Fitting a minibinder to a MaoC family dehydratase

A phenylalanine sits on a strand of this bacterial MaoC family dehydratase, right where the helix and strand of an 81-residue minibinder meet it. Around it lie acidic side chains, a pair of glycines and a loop containing prolines. All structures and binding effects here come from computation, and none from experiment.

Target sequence: MTAPSLITDAIRSWIGRETPAWTIEVSRLDVQRFAVATDDLNPLYLDEEHATRSVHGGLIAPPLFYMAPLTEPKPESELRPDGLPYEGKFPIPPTPLPRLMDGGTEIEFFQPIRVGDTLTGRSKIVDIYQKEGRTGVLIFVVRETTFTNQRGEVVLIEKGASILR

Starting binder: MTDPVFVINLDKLDEEKLKKVIRVMDNLITEFLPKTRVKVIIVYDDEDDDVFDVDYDELREEYGKKIFEDDDLLFVFIKED

Folding the sequences together gives this model.
């Protein structure tokens, strides 16, 4: 016999809910800071003359740069016990399971992030389901975030899960 | 042309390993864009629970030929036609 579902109609009603859009400005200075912080001297990120001669026609950001603007430094007192911010980029429905952990992330990159871009992010919950873990029931909240640039082109799509336990 | 898939395990990284993984991954992804799409899968090993059981042989079967590996931290796969 399977365990009873903890996913009530109230919780399931969160599927399809979208966040308000937000923006990331891709500045040359922020790209330089990120590249240096990761010891990355790729001239496509740092050398405007080189990047202008490339197929890109100008400076680009390292692909994982986009994650940096989404994570603001926060005092430890504002973090959940698992280390995530209480005010994250995505709301979680109330459930009887008090602990939140990261369930992993898939990212599909379609094109480079270019210095000077304005990226617009939009997130929605696409699924909520439960599994039996070794220590009890786990609830998975699956989100999908699409980032588009100022020309309306998709730059990347991120799909991640939060796990309640 | 087949789309590459990167698989990254974040649970065993100190600061210097994290910098290296980010740098290597960014540069490899940049080499493929925009010619192909690139998929990145970020995984965790959960030592307190069997919720996450990462099986890299299973990932290889699903995503095809491995073309890069760095100390069990980063794998790059390309599906062959």
């Amino acid at each position: 016999m399977t365990a009873p579902s903890l996913i009530t109609d109230a919780i399931r009603s969160w599927i399809g809910r979208e966040t308000p859009a937000w923006t990331i400005e891709v500045s040359r200075l922020d790209v330089q800071r990120f590249a240096v912080a990761t010891d990355d001297l790729n001239p496509l990120y740092l050398d405007e003359e080189h990047a202008t001669r490339s197929v890109h026609g100008g400076l680009i950001a390292p692909p994982l740069f986009y994650m940096a603007p989404l994570t603001e430094p926060k005092p430890e007192s504002e973090l959940r016990p698992d280390g995530l911010p209480y005010e994250g980029k995505f709301p979680i429905p109330p459930t009887p399971l008090p602990r939140l952990m990261d369930g992993g992330t898939e990212i599909e990159f379609f094109q480079p992030i270019r210095v000077g871009d304005t990226l617009t992010g939009r997130s929605k919950i696409v699924d909520i389901y439960q599994k039996e873990g070794r220590t009890g029931v786990l609830i998975f909240v699956v989100r999908e975030t699409t980032f588009t640039n100022q020309r309306g082109e998709v730059v990347l799509i991120e799909k991640g899960a939060s796990i309640l336990r | 042309m087949t789309d590459p898939v990167f698989v990254i395990n974040l649970d065993k990284l100190d600061e210097e390993k994290l910098k290296k993984v980010i740098r290597v991954m960014d540069n490899l992804i940049t080499e493929f864009l925009p010619k192909t799409r690139v998929k990145v899968i970020i995984v965790y090993d959960d030592e307190d629970d069997d919720v996450f059981d990462v099986d890299y042989d299973e990932l290889r079967e699903e995503y095809g030929k491995k073309i890069f590996e760095d100390d069990d931290l980063l794998f790059v796969f390309i599906k062959e036609d």

That phenylalanine is the target's Phe109. The binder's first helix lies across the target's Phe34, Thr38, Pro63 and Leu64, its second strand pairs with target residues 105 to 109, and the loop that follows reaches the target's Arg134 and Arg165. Every edit is to the binder, and each design is compared with the best so far, called the working design.

Is the p.Lys39Leu and p.Glu62Lys variant a weaker or stronger partner for the target?

Result: Apparently neither, by prediction. On the binder's strand, Lys39 forms a salt bridge with the target's Glu106, while leucine rests against the target's Glu108 instead. The new packing may offset the lost charge pair. Position 62, on the binder's second helix, makes no lasting contact in either form. Neither edit is kept.

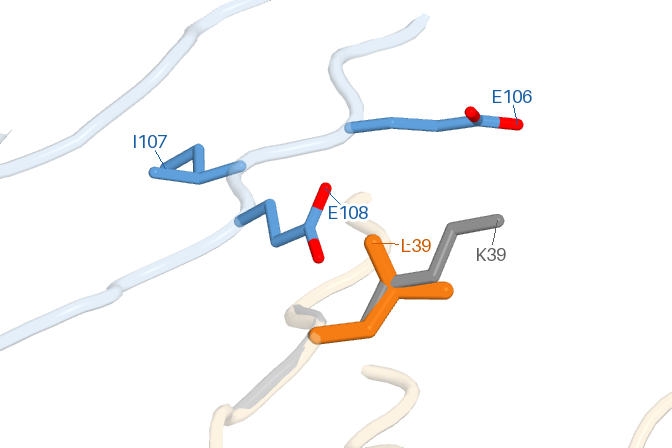
The p.Lys39Leu edit beside target Glu106, Ile107 and Glu108, with the old side chain gray, the new one orange and target residues blue. Here and below, any dashes link polar atoms that lie close in one sampled model; a bond that most other predictions lack is treated as absent in the text.

Is the p.Arg37Lys variant going to bind the target worse?

Result: No, about equally in the model. Lysine at this strand position keeps arginine's salt bridge to the target's Glu108 and its contact with Phe110, so the two positive side chains seem to do much the same job. The working design stays as it is.

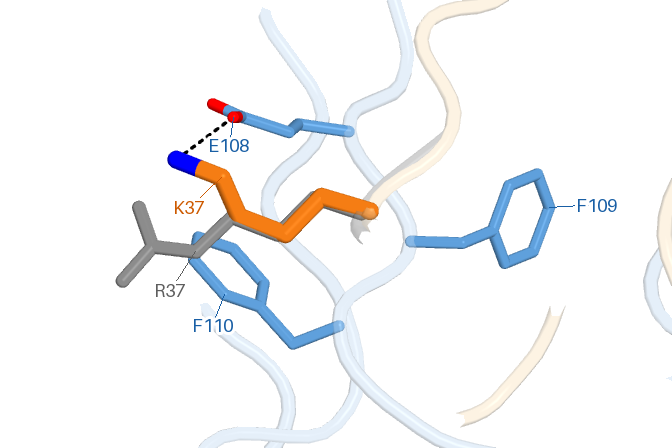
The p.Arg37Lys edit with target Glu108, Phe109 and Phe110.

Does the binder bind the target better with p.Tyr44Asn and p.Phe52His?

Result: No, the prediction is about the same. In the binder's loop, Tyr44 hydrogen-bonds to the target's Asp102, and Phe52 lies against its Met101, Gly103 and Ile163. The smaller replacements only graze the target, and the loop loses salt bridges to its Arg165. The contacts do not explain why this costs so little. Both edits are set aside.

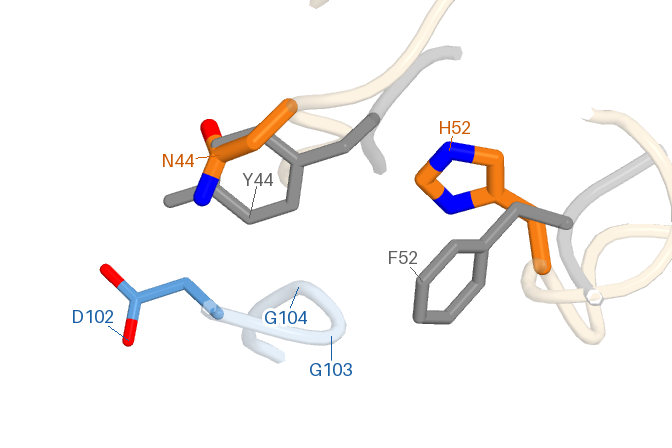
The p.Tyr44Asn and p.Phe52His edits near target Asp102, Gly103 and Gly104, with the old binder overlaid on the new pose.

Would you expect p.Ile22Thr and p.Ile29Lys to help this binder engage the target?

Result: No, they should hinder engagement severely. The binder's helix normally sets Ile22 against the target's Phe34, Thr38 and Leu64, and Ile29 against its Pro63 and Phe109. With both replaced, the model cannot place the binder reliably. Polar and charged groups probably suit these greasy patches poorly, though the blame cannot be divided between the edits. Both are dropped.

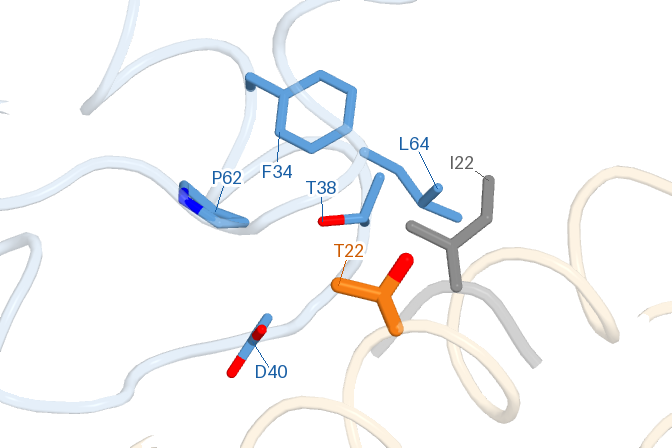
The p.Ile22Thr edit with target Phe34, Thr38, Asp40, Pro62 and Leu64.

Is the p.Ile22Asn and p.Tyr44Lys variant a weaker or stronger partner for the target?

Result: Weaker, the prediction suggests. The binder's Asn22 leaves the hydrophobic patch for the target's Asp40, and nearby helix residues lose hydrogen bonds to the target's Thr38, Tyr45 and Leu64. The binder's Lys44 trades tyrosine's hydrogen bond and packing for a salt bridge with the target's Asp102, which may be too little to offset a loosened helix. Neither edit survives.

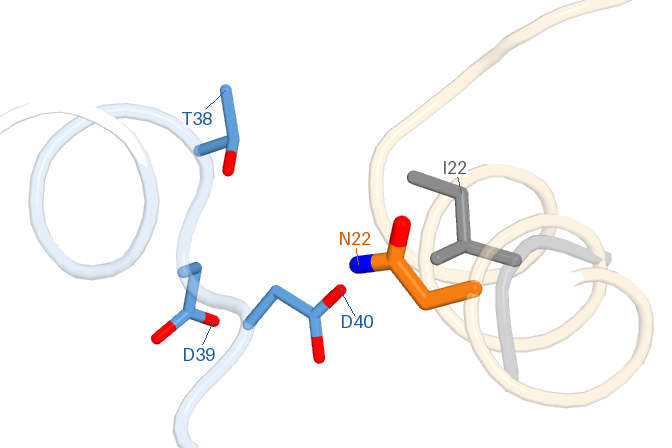
The p.Ile22Asn edit near target Thr38, Asp39 and Asp40, with the old binder overlaid on the new pose.

Is the p.Arg37Ala and p.Ile41Leu variant going to bind the target worse?

Result: No, it is predicted to bind better. The binder's Ala37 gives up the salt bridge to the target's Glu108 but still touches Phe110, and its Leu41 meets the target's Glu106 as isoleucine did. Elsewhere, the binder's Leu33, Pro34 and Val51 gain packing on the target's Phe110, Gln111 and Phe140, respectively. Those adjustments may explain the gain, but neither edit can take the credit alone. Both enter the working design.

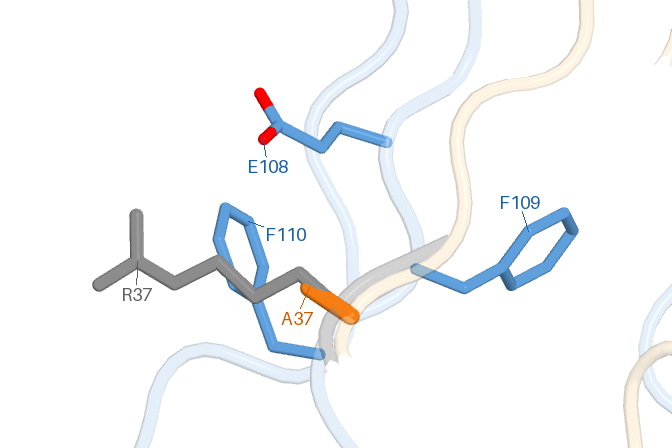
The p.Arg37Ala edit with target Glu108, Phe109 and Phe110.

Does the binder bind the target better with p.Asp48Ser?

Result: No, worse in the model. In the new working design, the loop residue Asp48 forms a salt bridge with the target's Arg165, hydrogen-bonds to the backbone of Arg134 and touches Gly133 and Leu138. Serine holds none of these, probably because it is too short and lacks the negative charge this basic corner favors. Aspartate stays.

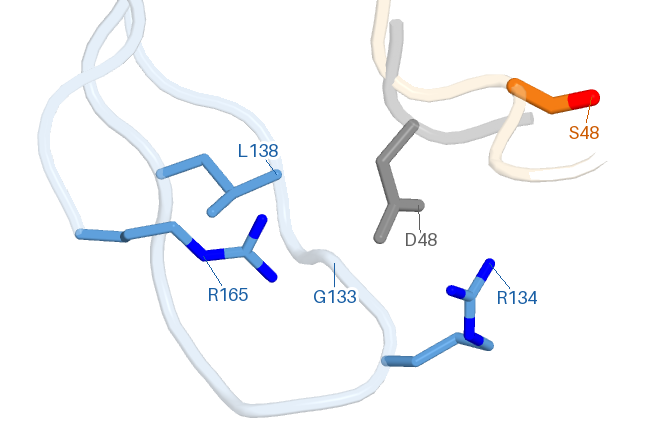
The p.Asp48Ser edit with target Gly133, Arg134, Leu138 and Arg165.

Would you expect p.Asp49Glu and p.Phe52Tyr to help this binder engage the target?

Result: No, they should hinder engagement. The binder's Asp49 only touches the target's Ile163, whereas glutamate reaches Arg165 for a salt bridge and hydrogen-bonds to Arg134 and Thr135. Meanwhile, the binder's Phe52, which now spans the target's Gly104 to Glu106, Lys159 and Gly160, becomes a tyrosine touching just Gly103 and Gly104. The lost packing may outweigh the new polar bonds. Both edits are discarded.

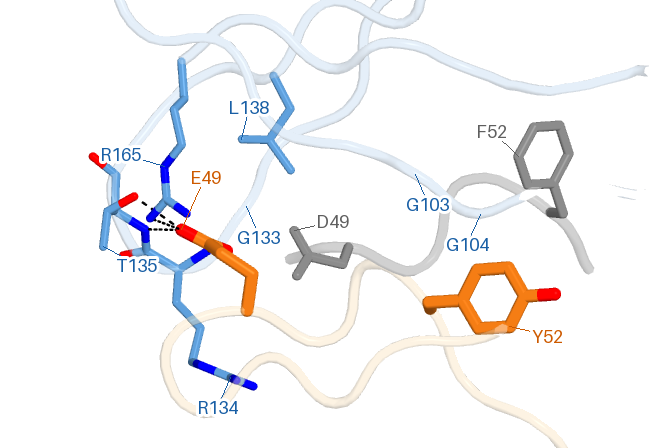
The p.Asp49Glu and p.Phe52Tyr edits near target Gly103, Gly104, Arg134, Thr135 and Arg165, with the old binder overlaid on the new pose.

Is the p.Ile22Phe and p.Pro34Met variant a weaker or stronger partner for the target?

Result: Weaker, it appears from the model. The binder's Phe22 still meets the target's Phe34 and Leu64 but loses Thr38. In the binder's loop before the strand, methionine abandons proline's place against the target's Gln111 and Pro112 and only brushes Val55 and His56. Both edits keep their positions hydrophobic, so shape may be what suffers. Neither is kept.

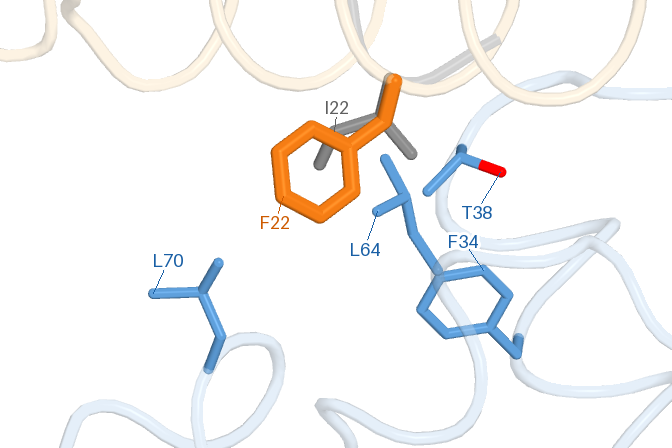
The p.Ile22Phe edit with target Phe34, Thr38, Leu64 and Leu70.

Is the p.Asp26Gly and p.Ile42Thr variant going to bind the target worse?

Result: No, the two designs are predicted to bind about equally. Glycine loses most of the helix residue Asp26's contact with the target's Tyr45 and Pro62 to Leu64, but also removes a negative charge near the target's Asp40. These effects may cancel. On the binder's strand, Thr42 keeps the backbone pairing with the target's Thr105 and swaps packing for another hydrogen bond. The working design is unchanged.

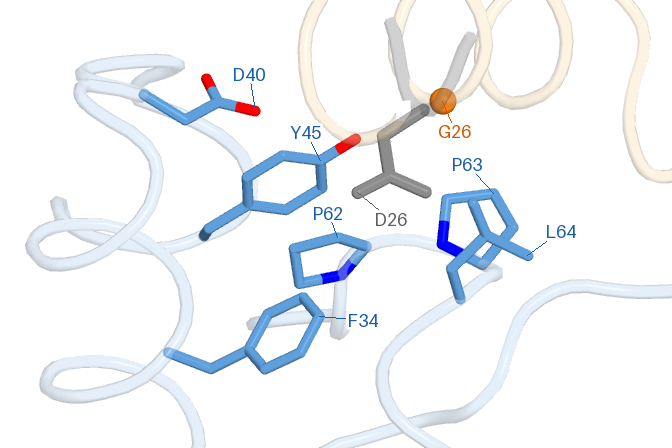
The p.Asp26Gly edit with target Asp40, Tyr45, Pro62, Pro63 and Leu64.

Does the binder bind the target better with p.Asn27Glu?

Result: No, predicted binding is worse. On the binder's helix, Asn27 hydrogen-bonds to the target's Asp40 and Asn42. Glutamate makes no lasting contact, and the binder's neighboring Asp26 loses hydrogen bonds too. A likely reason is that an acid cannot donate hydrogen bonds as the amide does, and is repelled by the target's Asp40. Asparagine stays.

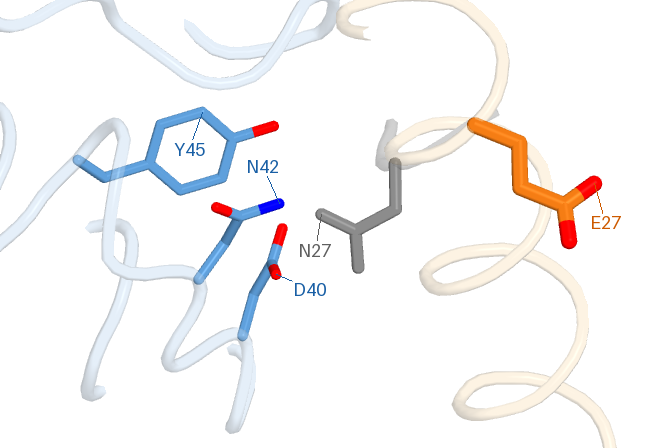
The p.Asn27Glu edit with target Asp40, Asn42 and Tyr45.

Would you expect p.Asp26Asn and p.Ile29Leu to help this binder engage the target?

Result: No, they should hinder engagement. The binder's Asn26 keeps aspartate's packing and hydrogen bonds without the charge, and its Leu29 still meets the target's Pro63 and Phe109. Farther away, the binder's Lys19 and Phe52 lose some packing. The contacts at the edited positions do not explain the decline, and both edits are dropped.

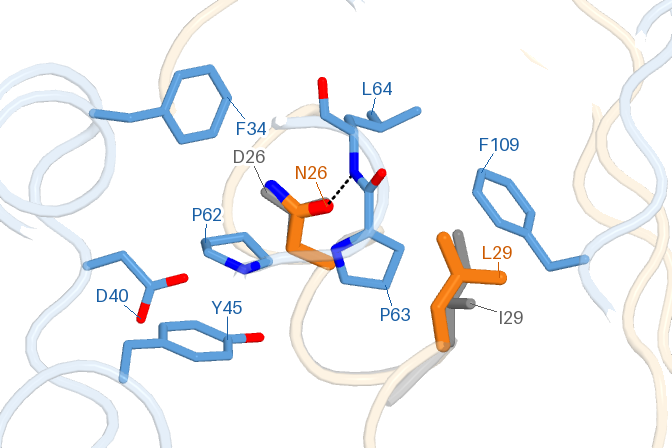
The p.Asp26Asn and p.Ile29Leu edits with target Asp40, Tyr45, Pro63, Leu64 and Phe109.

Is the p.Leu41Ile and p.Phe52Tyr variant a weaker or stronger partner for the target?

Result: Weaker, the computation suggests. The restored Ile41 of the binder still touches the target's Glu106, but its Tyr52 has no stable contact, and its Val51 leaves the target's Phe140 and Ala161. Tyrosine's hydroxyl may fit poorly where phenylalanine lies, although neither design carrying it tests that edit alone. The working design keeps Leu41 and Phe52.

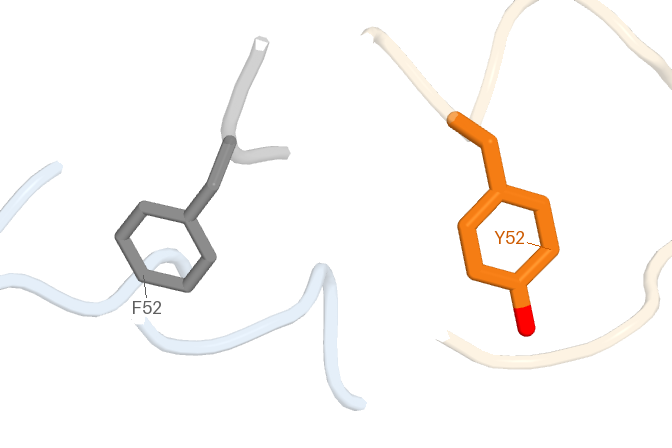
The p.Phe52Tyr edit, with the old binder overlaid on the new pose and no target residue near enough to draw.

Is the p.Ile29Val variant going to bind the target worse?

Result: Yes, worse by prediction. Valine meets the same target residues, Pro63 and Phe109, but is one carbon smaller and probably fills the space less completely. The earlier design with leucine here also fell short, which is consistent with a preference for isoleucine's particular shape. Isoleucine stays.

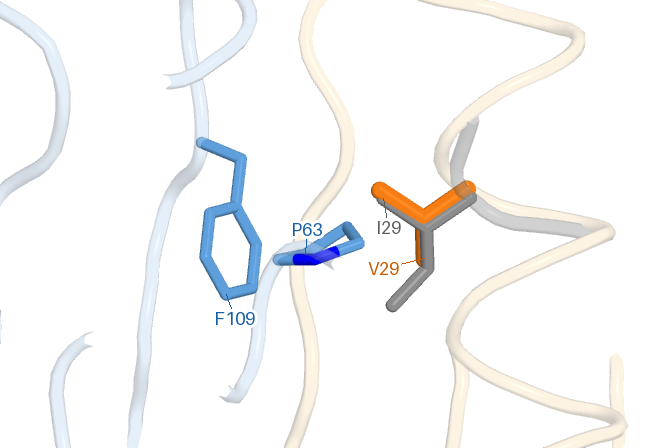
The p.Ile29Val edit with target Pro63 and Phe109.

Does the binder bind the target better with p.Leu33Trp?

Result: No, far worse in the model. Just past the binder's helix, Leu33 nestles against the target's Phe109 through Pro112. Tryptophan gains the target's Pro63 but loses Phe110, and the binder's adjacent Pro34 comes away from the target's Gln111 and Pro112. The large ring probably crowds the site and pushes the loop off. The edit is discarded.

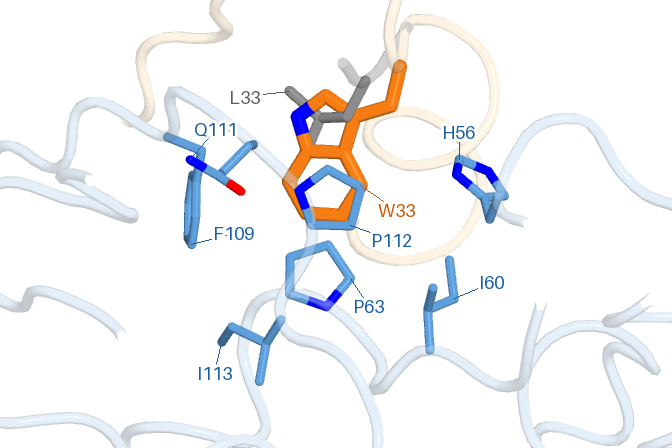
The p.Leu33Trp edit with target His56, Ile60, Pro63, Phe109, Gln111 and Pro112.

Would you expect p.Leu33Ser and p.Asp49Val to help this binder engage the target?

Result: No, they should hinder engagement. The binder's Ser33 only skims the target's His56 and Pro112, its Pro34 again loses its packing, and its Val49 drops aspartate's contact with the target's Ile163. Serine may underfill the space that tryptophan seems to crowd, though the second edit could contribute. Neither is kept.

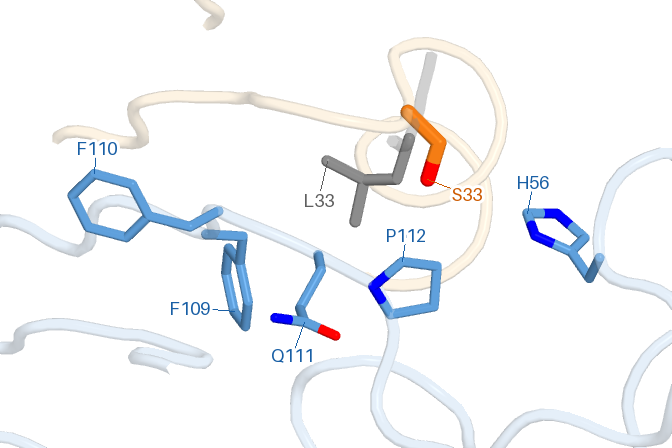
The p.Leu33Ser edit with target His56 and Phe109 through Pro112.

Is the p.Ile42Pro variant a weaker or stronger partner for the target?

Result: Stronger, it appears from the model. The binder's Ile42 pairs with the backbone of the target's Thr105. Proline has no backbone hydrogen to donate, and it settles against the target's Gly103 and Gly104 as the pose shifts. The strand pairing slides by two residues, so the binder's Thr36, Val38 and Val40 now bond to the target's Phe109, Ile107 and Thr105, respectively.

The binder's Asn27 loses its hydrogen bonds, while its Leu10, Lys19 and Arg23 gain contacts with the target's Asp102, Ala37 and Asp39. The gain probably comes from this new seating as a whole. The edit joins the working design.

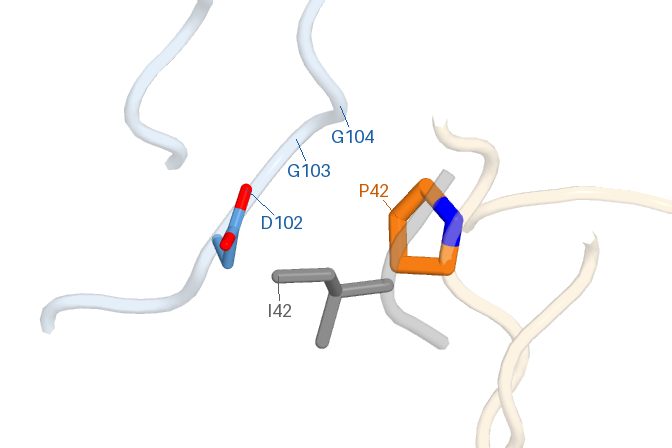
The p.Ile42Pro edit near target Asp102, Gly103 and Gly104, with the old binder overlaid on the new pose.

The best design overall carries p.Arg37Ala, p.Ile41Leu and p.Ile42Pro. It is predicted to bind better than the starting binder, and its interface is modelled with confidence.

Final binder: MTDPVFVINLDKLDEEKLKKVIRVMDNLITEFLPKTAVKVLPVYDDEDDDVFDVDYDELREEYGKKIFEDDDLLFVFIKED

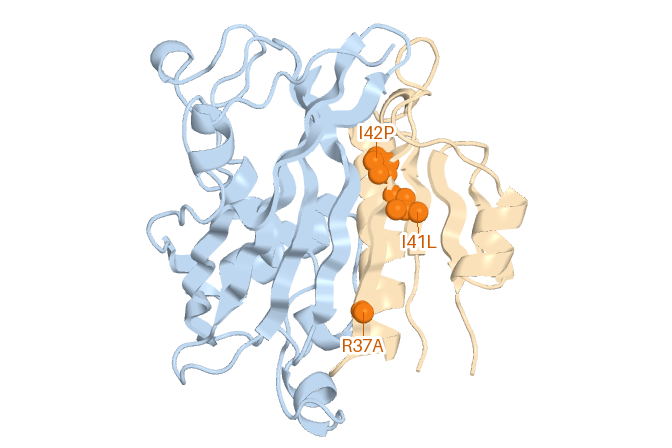
The whole final complex, with the target pale blue, the binder pale orange and side chains that differ from the start as orange spheres.

For this target, the predictions favor medium-sized hydrophobic side chains along the binder's helix and the turn after it: Ile22 against the target's Phe34, Thr38 and Leu64, Ile29 against its Pro63 and Phe109, and Leu33 against its Phe109 and Pro112. They also favor a strand paired backbone to backbone with target residues 105 to 109, with the binder's Pro42 over the target's glycines, and an acid at binder position 48 facing the target's Arg165. A salt bridge to the target's Glu108 appears dispensable.

The predictions argue against a bulky ring at binder position 33, a smaller side chain at 29, serine at 48 and an acid at 27, near the target's Asp40. Polar residues at binder positions 22, 29 and 33 and tyrosine at 52 also look unfavorable, though each was tested only alongside another edit. All of these substitutions were tried before the strand shifted, so they are less certain guides to the final pose, especially at positions 27 and 52, which no longer make steady contact with the target.